The binder covers a broad surface of POP5, a protein subunit of ribonucleases P and MRP. This surface runs from a group of strands across neighbouring helices, mixing nonpolar side chains with charged ones. The binder is a 71-residue miniprotein with three helices. All structures and binding outcomes here come from computation, and none has been measured.

Target sequence: MVRFKHRYLLCEVVSDDPRCRLSLEDRVLGCLVRDTIARVHGTFGAAACSIGFAVRYLNAYTGVVLLRCRKEFYRLVWSALPFITCLENKGQRYPCFLNTLHVGGTIRTCQKFLIQYNRRQLLILLQNCTDEGEREAIQKSVTRSCFLEEESAGEELSDSGGEEAAGAME

Starting binder: NMFFIRMINNLERLISALENSPEEAPEGEDRVIRFKKLFLDRVRRMYSSGNESYEAVVELGERLLREHQSQ

A model of the two together, with the target as the first chain:
């Protein structure tokens, strides 16, 4: 990369209340992250981090989030994330935190990690399953999850070089 | 409770990653790391004592963040 390099923070919004994810939107999360950066690193740090910052992907169903940051400032963003302890939207407040799963240089490497992570999580469900029929269904789901992730990958990751380079959706 | 365990693990991984990174740390990061270690210590003590109040964690996080900002 000759000009403008990014880092991507692959995160999961973890909450004990499933209603939390109903309040999860690009704008809400983006504002929360920027505000938290300002509180942790001051207005100068927030201004520096805002250059090139974006919520590049958000799936409210799974809680998976991809944050784009400039290479120079990603540690400031990353170090601020644990200060997020709740999500507030429209007067509703839900305890939560952002679990950073992976820091990648490209969306593609983050997608590869997410596929492996999803596979591992589904295998943990198999270990906790006592029903023989349910176990087999879970194994089929793990296999199909890889294919469904392939569809998601095509959506976000096969990218969309336009996302990072010329003509990007930035 | 999985929420507290995952939160503790997340804090531990972040602190380790920041401290062990070969990249030059931004100015002020050591203050942030100290804050995280304090927050981690307090969450661990809450969990080990059986206090799993999510509201207490949120209040603790907010209190420590305000203290950080006032410096």
């Amino acid at each position: 990369m000759v000009r403008f390099k990014h880092r991507y923070l692959l995160c999961e919004v973890v909450s004990d209340d499933p209603r939390c994810r109903l309040s999860l939107e690009d704008r809400v999360l983006g504002c929360l992250v920027r505000d938290t950066i300002a509180r942790v690193h001051g207005t100068f740090g927030a201004a520096a981090c805002s250059i090139g910052f974006a919520v590049r992907y958000l799936n409210a169903y799974t809680g998976v989030v991809l944050l784009r940051c400039r290479k120079e400032f990603y540690r400031l963003v990353w170090s601020a994330l644990p200060f997020i302890t709740c999500l507030e939207n429209k007067g509703q407040r839900y305890p939560c935190f952002l679990n950073t799963l992976h820091v990648g240089g490209t969306i593609r490497t983050c997608q590869k990690f997410l596929i492996q992570y999803n596979r591992r999580q589904l295998l943990i469900l198999l270990q906790n399953c006592t029903d023989e029929g349910e176990r087999e269904a879970i194994q089929k789901s793990v296999t199909r999850s890889c294919f469904l992730e392939e569809e998601s990958a095509g959506e976000e990751l096969s990218d969309s070089g336009g996302e990072e380079a010329a003509g990007a959706m930035e | 409770n999985m929420f507290f365990i995952r939160m503790i693990n997340n804090l531990e991984r972040l602190i380790s990653a920041l401290e062990n990174s070969p990249e030059e740390a931004p100015e002020g990061e050591d203050r942030v790391i100290r804050f995280k270690k304090l927050f981690l210590d307090r969450v661990r003590r809450m969990y080990s004592s059986g206090n799993e109040s999510y509201e207490a964690v949120v209040e603790l996080g907010e209190r420590l963040l305000r203290e950080h900002q006032s410096q």

Each candidate makes one or more swaps in the working design, the best binder so far. Residues belong to the binder unless marked as the target's.

## Candidate 1

What does Q69→Y do near the end of helix 3?

Result: Predicted binding is sharply reduced, and Q69 stays. Glutamine lies against target R39 and hydrogen-bonds to it. With tyrosine, no reliable bound arrangement emerges, which suggests that the ring is hard to accommodate.

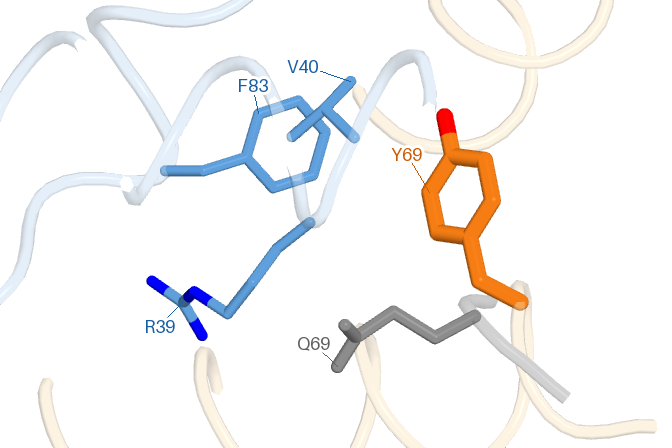
Q69→Y near target R39, V40 and F83, with the old side chain gray, the new one orange and target residues blue. Only one of the repeated predictions is pictured each time, with dashes for its possible hydrogen bonds; the discussion ignores those that don't recur across predictions.

## Candidate 2

How does F35→M in helix 2 fare?

Result: This is a far better predicted binder and becomes the working design. Both side chains touch target F83, but flexible methionine may fit against that ring more easily than rigid phenylalanine. E23 also gains a hydrogen bond to the backbone of target R75.

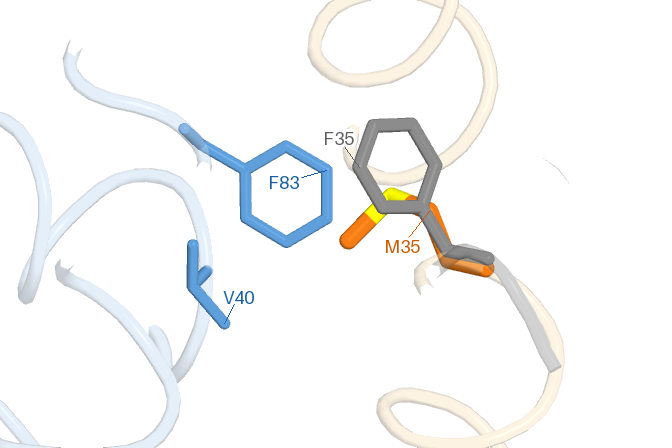
F35→M with target V40 and F83.

## Candidate 3

What follows from L18→F/L38→R, in helices 1 and 2?

Result: The modelled interface improves, and both swaps carry forward. Leucine 18 touches target R75 and S79. Phenylalanine gives up a backbone hydrogen bond to target R75 but also reaches target W78, a plausible aromatic partner. Neither residue at 38 makes lasting target contact. Since the swaps arrive together, neither can take the credit alone.

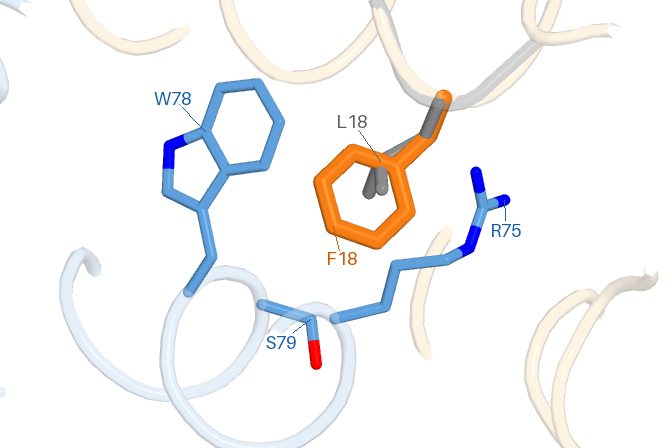
L18→F with target R75, W78 and S79.

## Candidate 4

Does R6→Q in helix 1 make a difference?

Result: Predicted binding is essentially unchanged, so R6 remains. Arginine forms a salt bridge with target E12 and touches target V14, whereas neutral glutamine rests against target F97. The salt bridge appears dispensable here.

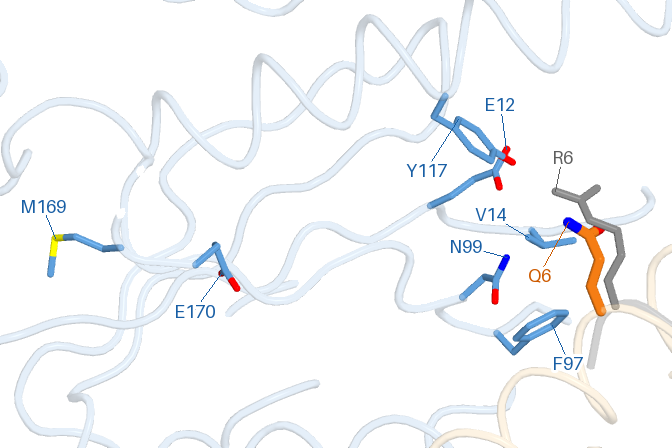
R6→Q with target residues including E12, V14 and F97.

## Candidate 5

What happens with L14→T, midway along helix 1?

Result: Predicted binding is improved, and T14 joins the working design. Leucine touches target W78 and P82, while the smaller threonine keeps only P82. Elsewhere, K36 gains hydrogen bonds to target S79, though E29 loses its salt bridge to target R75. A smaller side chain may let the neighbouring helix settle more favorably.

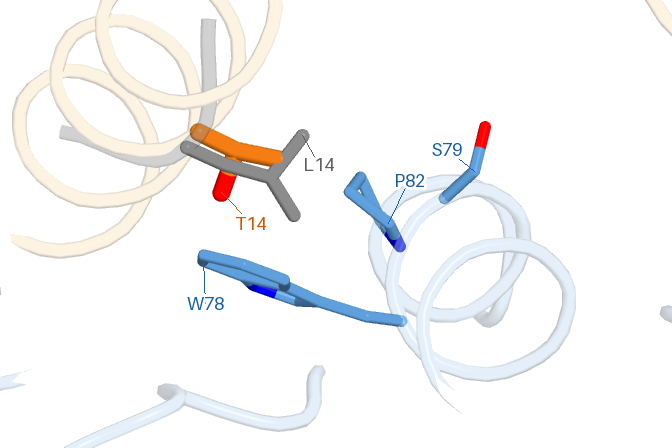
L14→T with target W78, S79 and P82.

## Candidate 6

How does F39→Y in helix 2 compare?

Result: The modelled interface is about as good as before, and F39 stays. Phenylalanine meets target F83 and T85, while tyrosine keeps only F83. Its added hydroxyl finds no hydrogen-bond partner on the target.

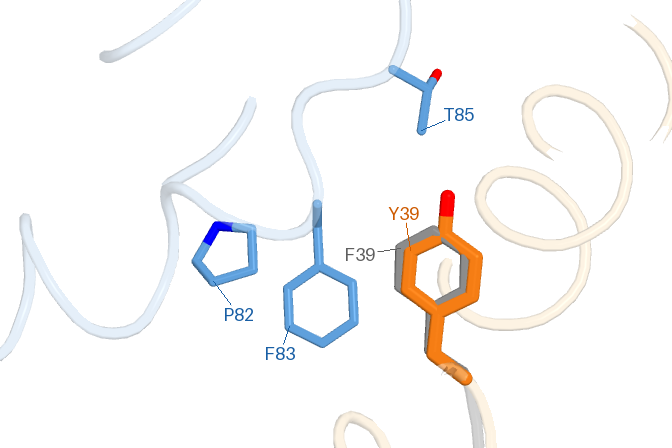
F39→Y with target P82, F83 and T85.

## Candidate 7

What does Q69→V do in helix 3?

Result: Predicted binding holds steady, and the swap is set aside. Valine still touches target R39 but cannot hydrogen-bond to it. The earlier trouble with tyrosine therefore seems to reflect bulk more than the loss of that bond.

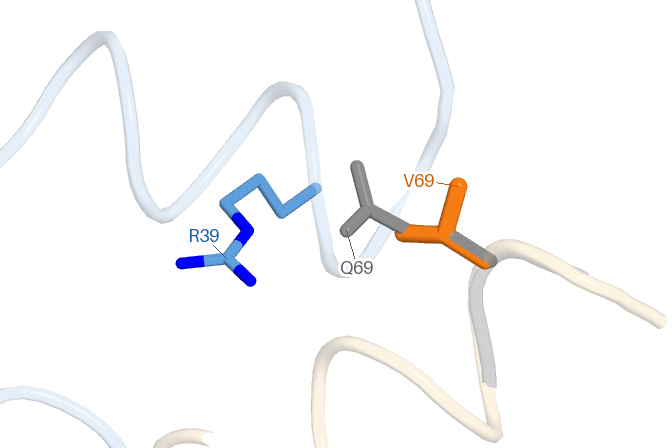
Q69→V with target R39.

## Candidate 8

Does E29→N in helix 2 matter?

Result: This is neither a better nor a poorer predicted binder, so E29 remains. Glutamate hydrogen-bonds to target S79, whereas the shorter asparagine has no consistent target contact. That bond seems to contribute little.

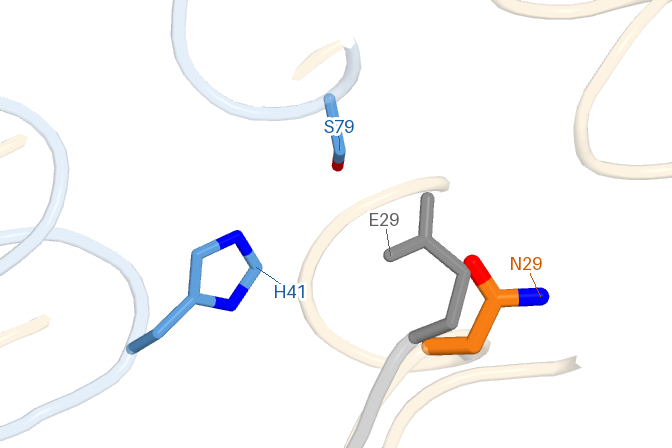
E29→N with target H41 and S79.

## Candidate 9

What comes of M35→R in helix 2?

Result: The modelled interface deteriorates, and M35 is retained. Arginine still reaches target F83, but K36 next door loses its hydrogen bonds to target S79. Both side chains are flexible, so the likely problem is arginine's larger, charged tip at a nonpolar contact.

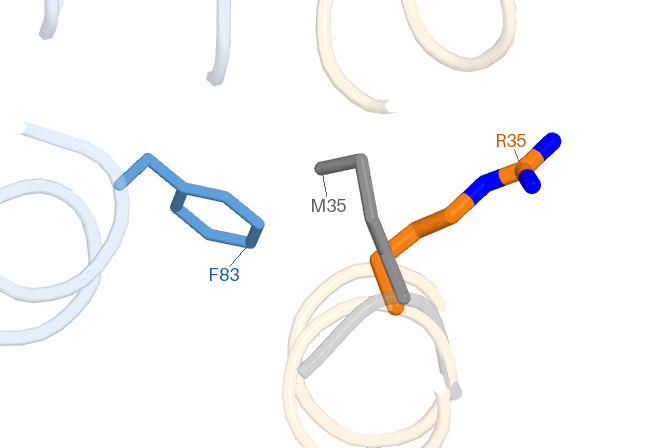
M35→R with target F83.

## Candidate 10

What about P26→F, in the loop after helix 1?

Result: Predicted binding stays level, and P26 is kept. Proline touches target R75 and L76, and phenylalanine extends this to target H41 and S79. Meanwhile T14 and E23 lose contacts, which may offset the wider coverage.

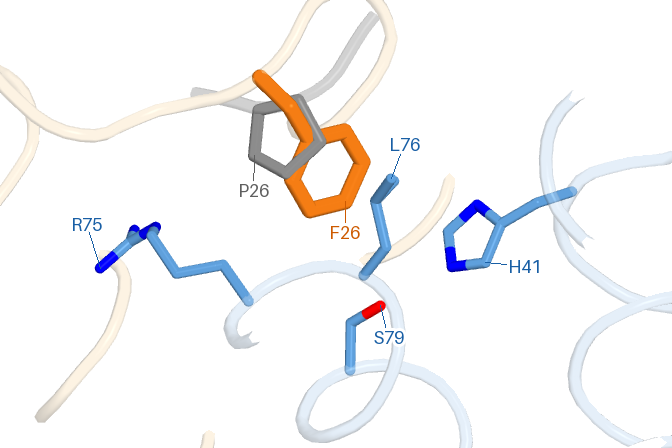
P26→F with target H41, R75, L76 and S79.

## Candidate 11

How does E23→F/V58→I, in the loop and helix 3, perform?

Result: The modelled interface shows no clear change, and neither swap is adopted. Phenylalanine forfeits glutamate's hydrogen bond to target Y74 and salt bridge to target R75, without finding a stable partner. Isoleucine preserves valine's contacts with target T85, C86 and P95. Both swaps may be harmless, or their effects may cancel.

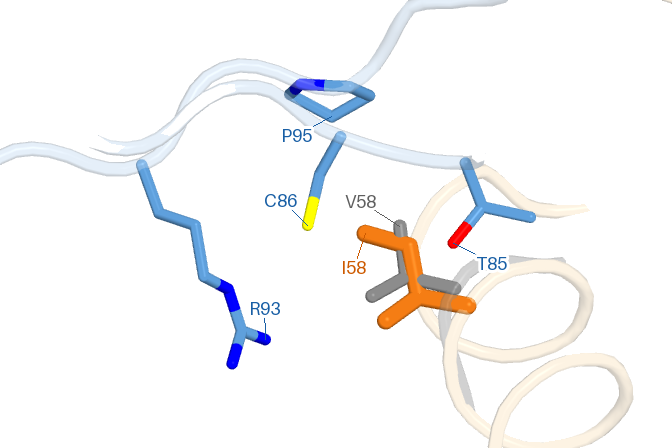
V58→I with target T85, C86, R93 and P95.

## Candidate 12

What does F3→W/R6→Y do at the start of helix 1?

Result: The pair gives a poorer predicted binder and is dropped. Tryptophan keeps target V14, C96 and F97 and adds a hydrogen bond to the backbone of target V14, but loses target S15. Tyrosine lacks arginine's links to target E12 and Y117. Glutamine was tolerated without those links, so added bulk is a plausible cause, though it cannot be assigned to either swap.

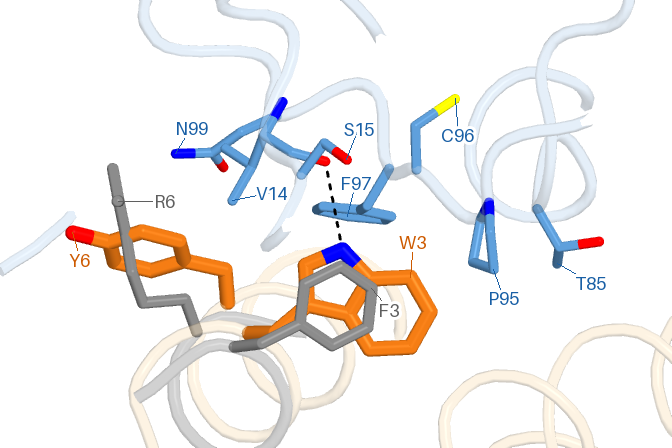
F3→W/R6→Y with target residues including V14, S15, C96 and F97.

## Candidate 13

Does E24→V in the loop have an effect?

Result: Predicted binding is much the same, and E24 stays. Either side chain only grazes target R75, so removing the charge probably changes little.

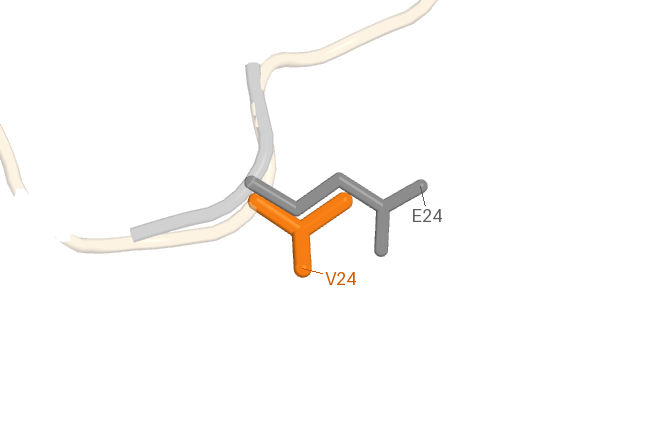
E24→V, with no target residue near enough to be drawn.

## Candidate 14

What follows from Y54→P/H68→Y, at opposite ends of helix 3?

Result: Predicted binding is reduced, so both swaps are discarded. Proline still touches target D16 and P95 but loses tyrosine's hydrogen bond to D16. At 68, tyrosine reproduces histidine's contact and backbone hydrogen bond with target V40. K36 also loses its bonds to target S79. Proline may disturb the helix, but the pair does not isolate a cause.

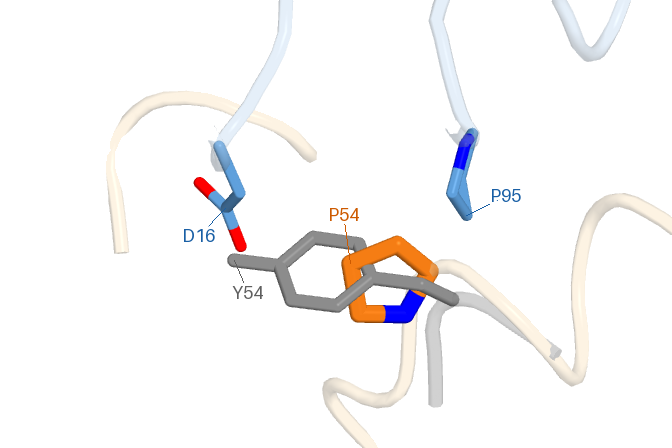
Y54→P with target D16 and P95.

## Candidate 15

How does R66→H in helix 3 turn out?

Result: The modelled interface neither improves nor deteriorates, and R66 remains. Both residues merely brush target R39, consistent with a peripheral position.

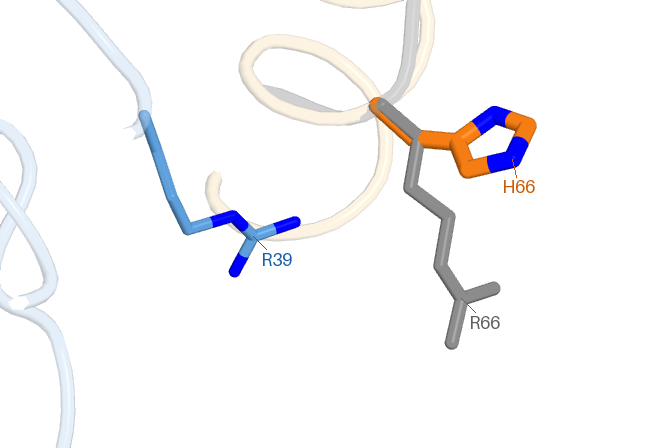
R66→H with target R39.

## Candidate 16

And L65→Y, in the same helix?

Result: This is a much poorer predicted binder, and L65 stays. Leucine nestles against target R39 and F83, while the tyrosine variant yields no trustworthy complex. A larger ring with a polar tip probably fits this spot badly.

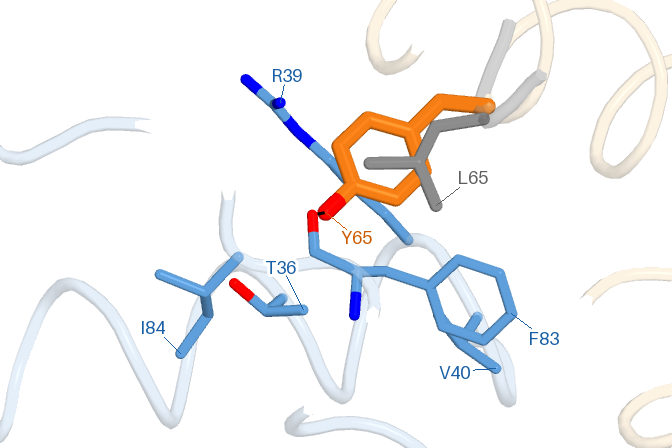
L65→Y with target residues including R39, V40 and F83.

## Candidate 17

What does F18→E do in helix 1?

Result: Predicted binding is about unchanged, and F18 is kept. Glutamate loses the ring's contacts with target R75 and W78 but hydrogen-bonds to target S79, while E29 regains its salt bridge to target R75. These polar links may compensate, and an aromatic residue does not appear essential here.

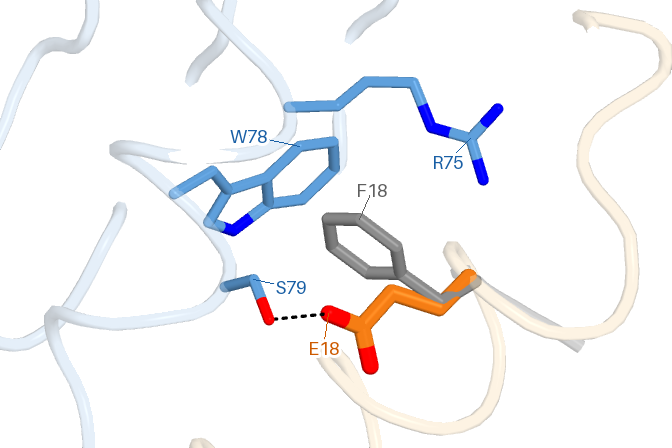
F18→E with target R75, W78 and S79.

## The resulting design

The best design comes from candidate 5 and carries L14→T/L18→F/F35→M/L38→R. It is a far better predicted binder than the start, and its interface is modelled with confidence.

Final binder: NMFFIRMINNLERTISAFENSPEEAPEGEDRVIRMKKRFLDRVRRMYSSGNESYEAVVELGERLLREHQSQ

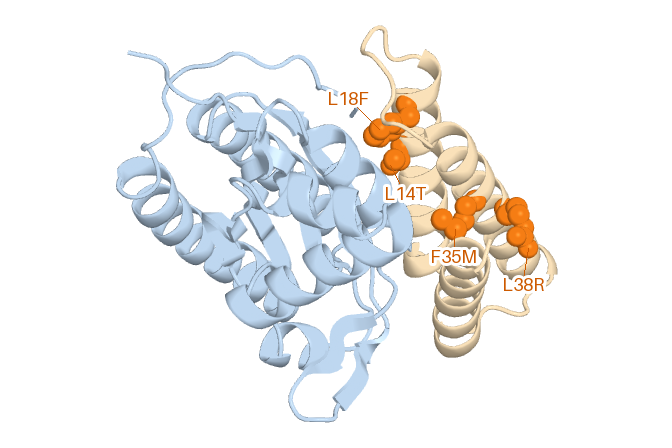
The final complex, with the target pale blue, the binder pale orange and side chains that differ from the start as orange spheres.

## What the target wants

The predictions favor moderately sized nonpolar side chains around target F83: methionine at 35, in preference to phenylalanine or arginine, and leucine at 65. V32, K36 and F39 complete this patch. Beside target P82, threonine at 14 is favored over leucine, and K36 hydrogen-bonds to nearby target S79.

On the target's strands, F3 and M7 cover F97, N10 bonds to the backbone, and Y54 and V58 meet P95. E62 pairs with target R39. These contacts help carry the modelled interface, although none of these positions is swapped alone.

Positions 6, 18, 24, 26, 29 and 66 each tolerate a quite different side chain, and 69 accepts glutamine or valine. The predictions argue most strongly against tyrosine at 65 or 69, and also against the pairs F3→W/R6→Y and Y54→P/H68→Y. Overall, they appear to reward a comfortable fit more than extra bulk or any single polar bond.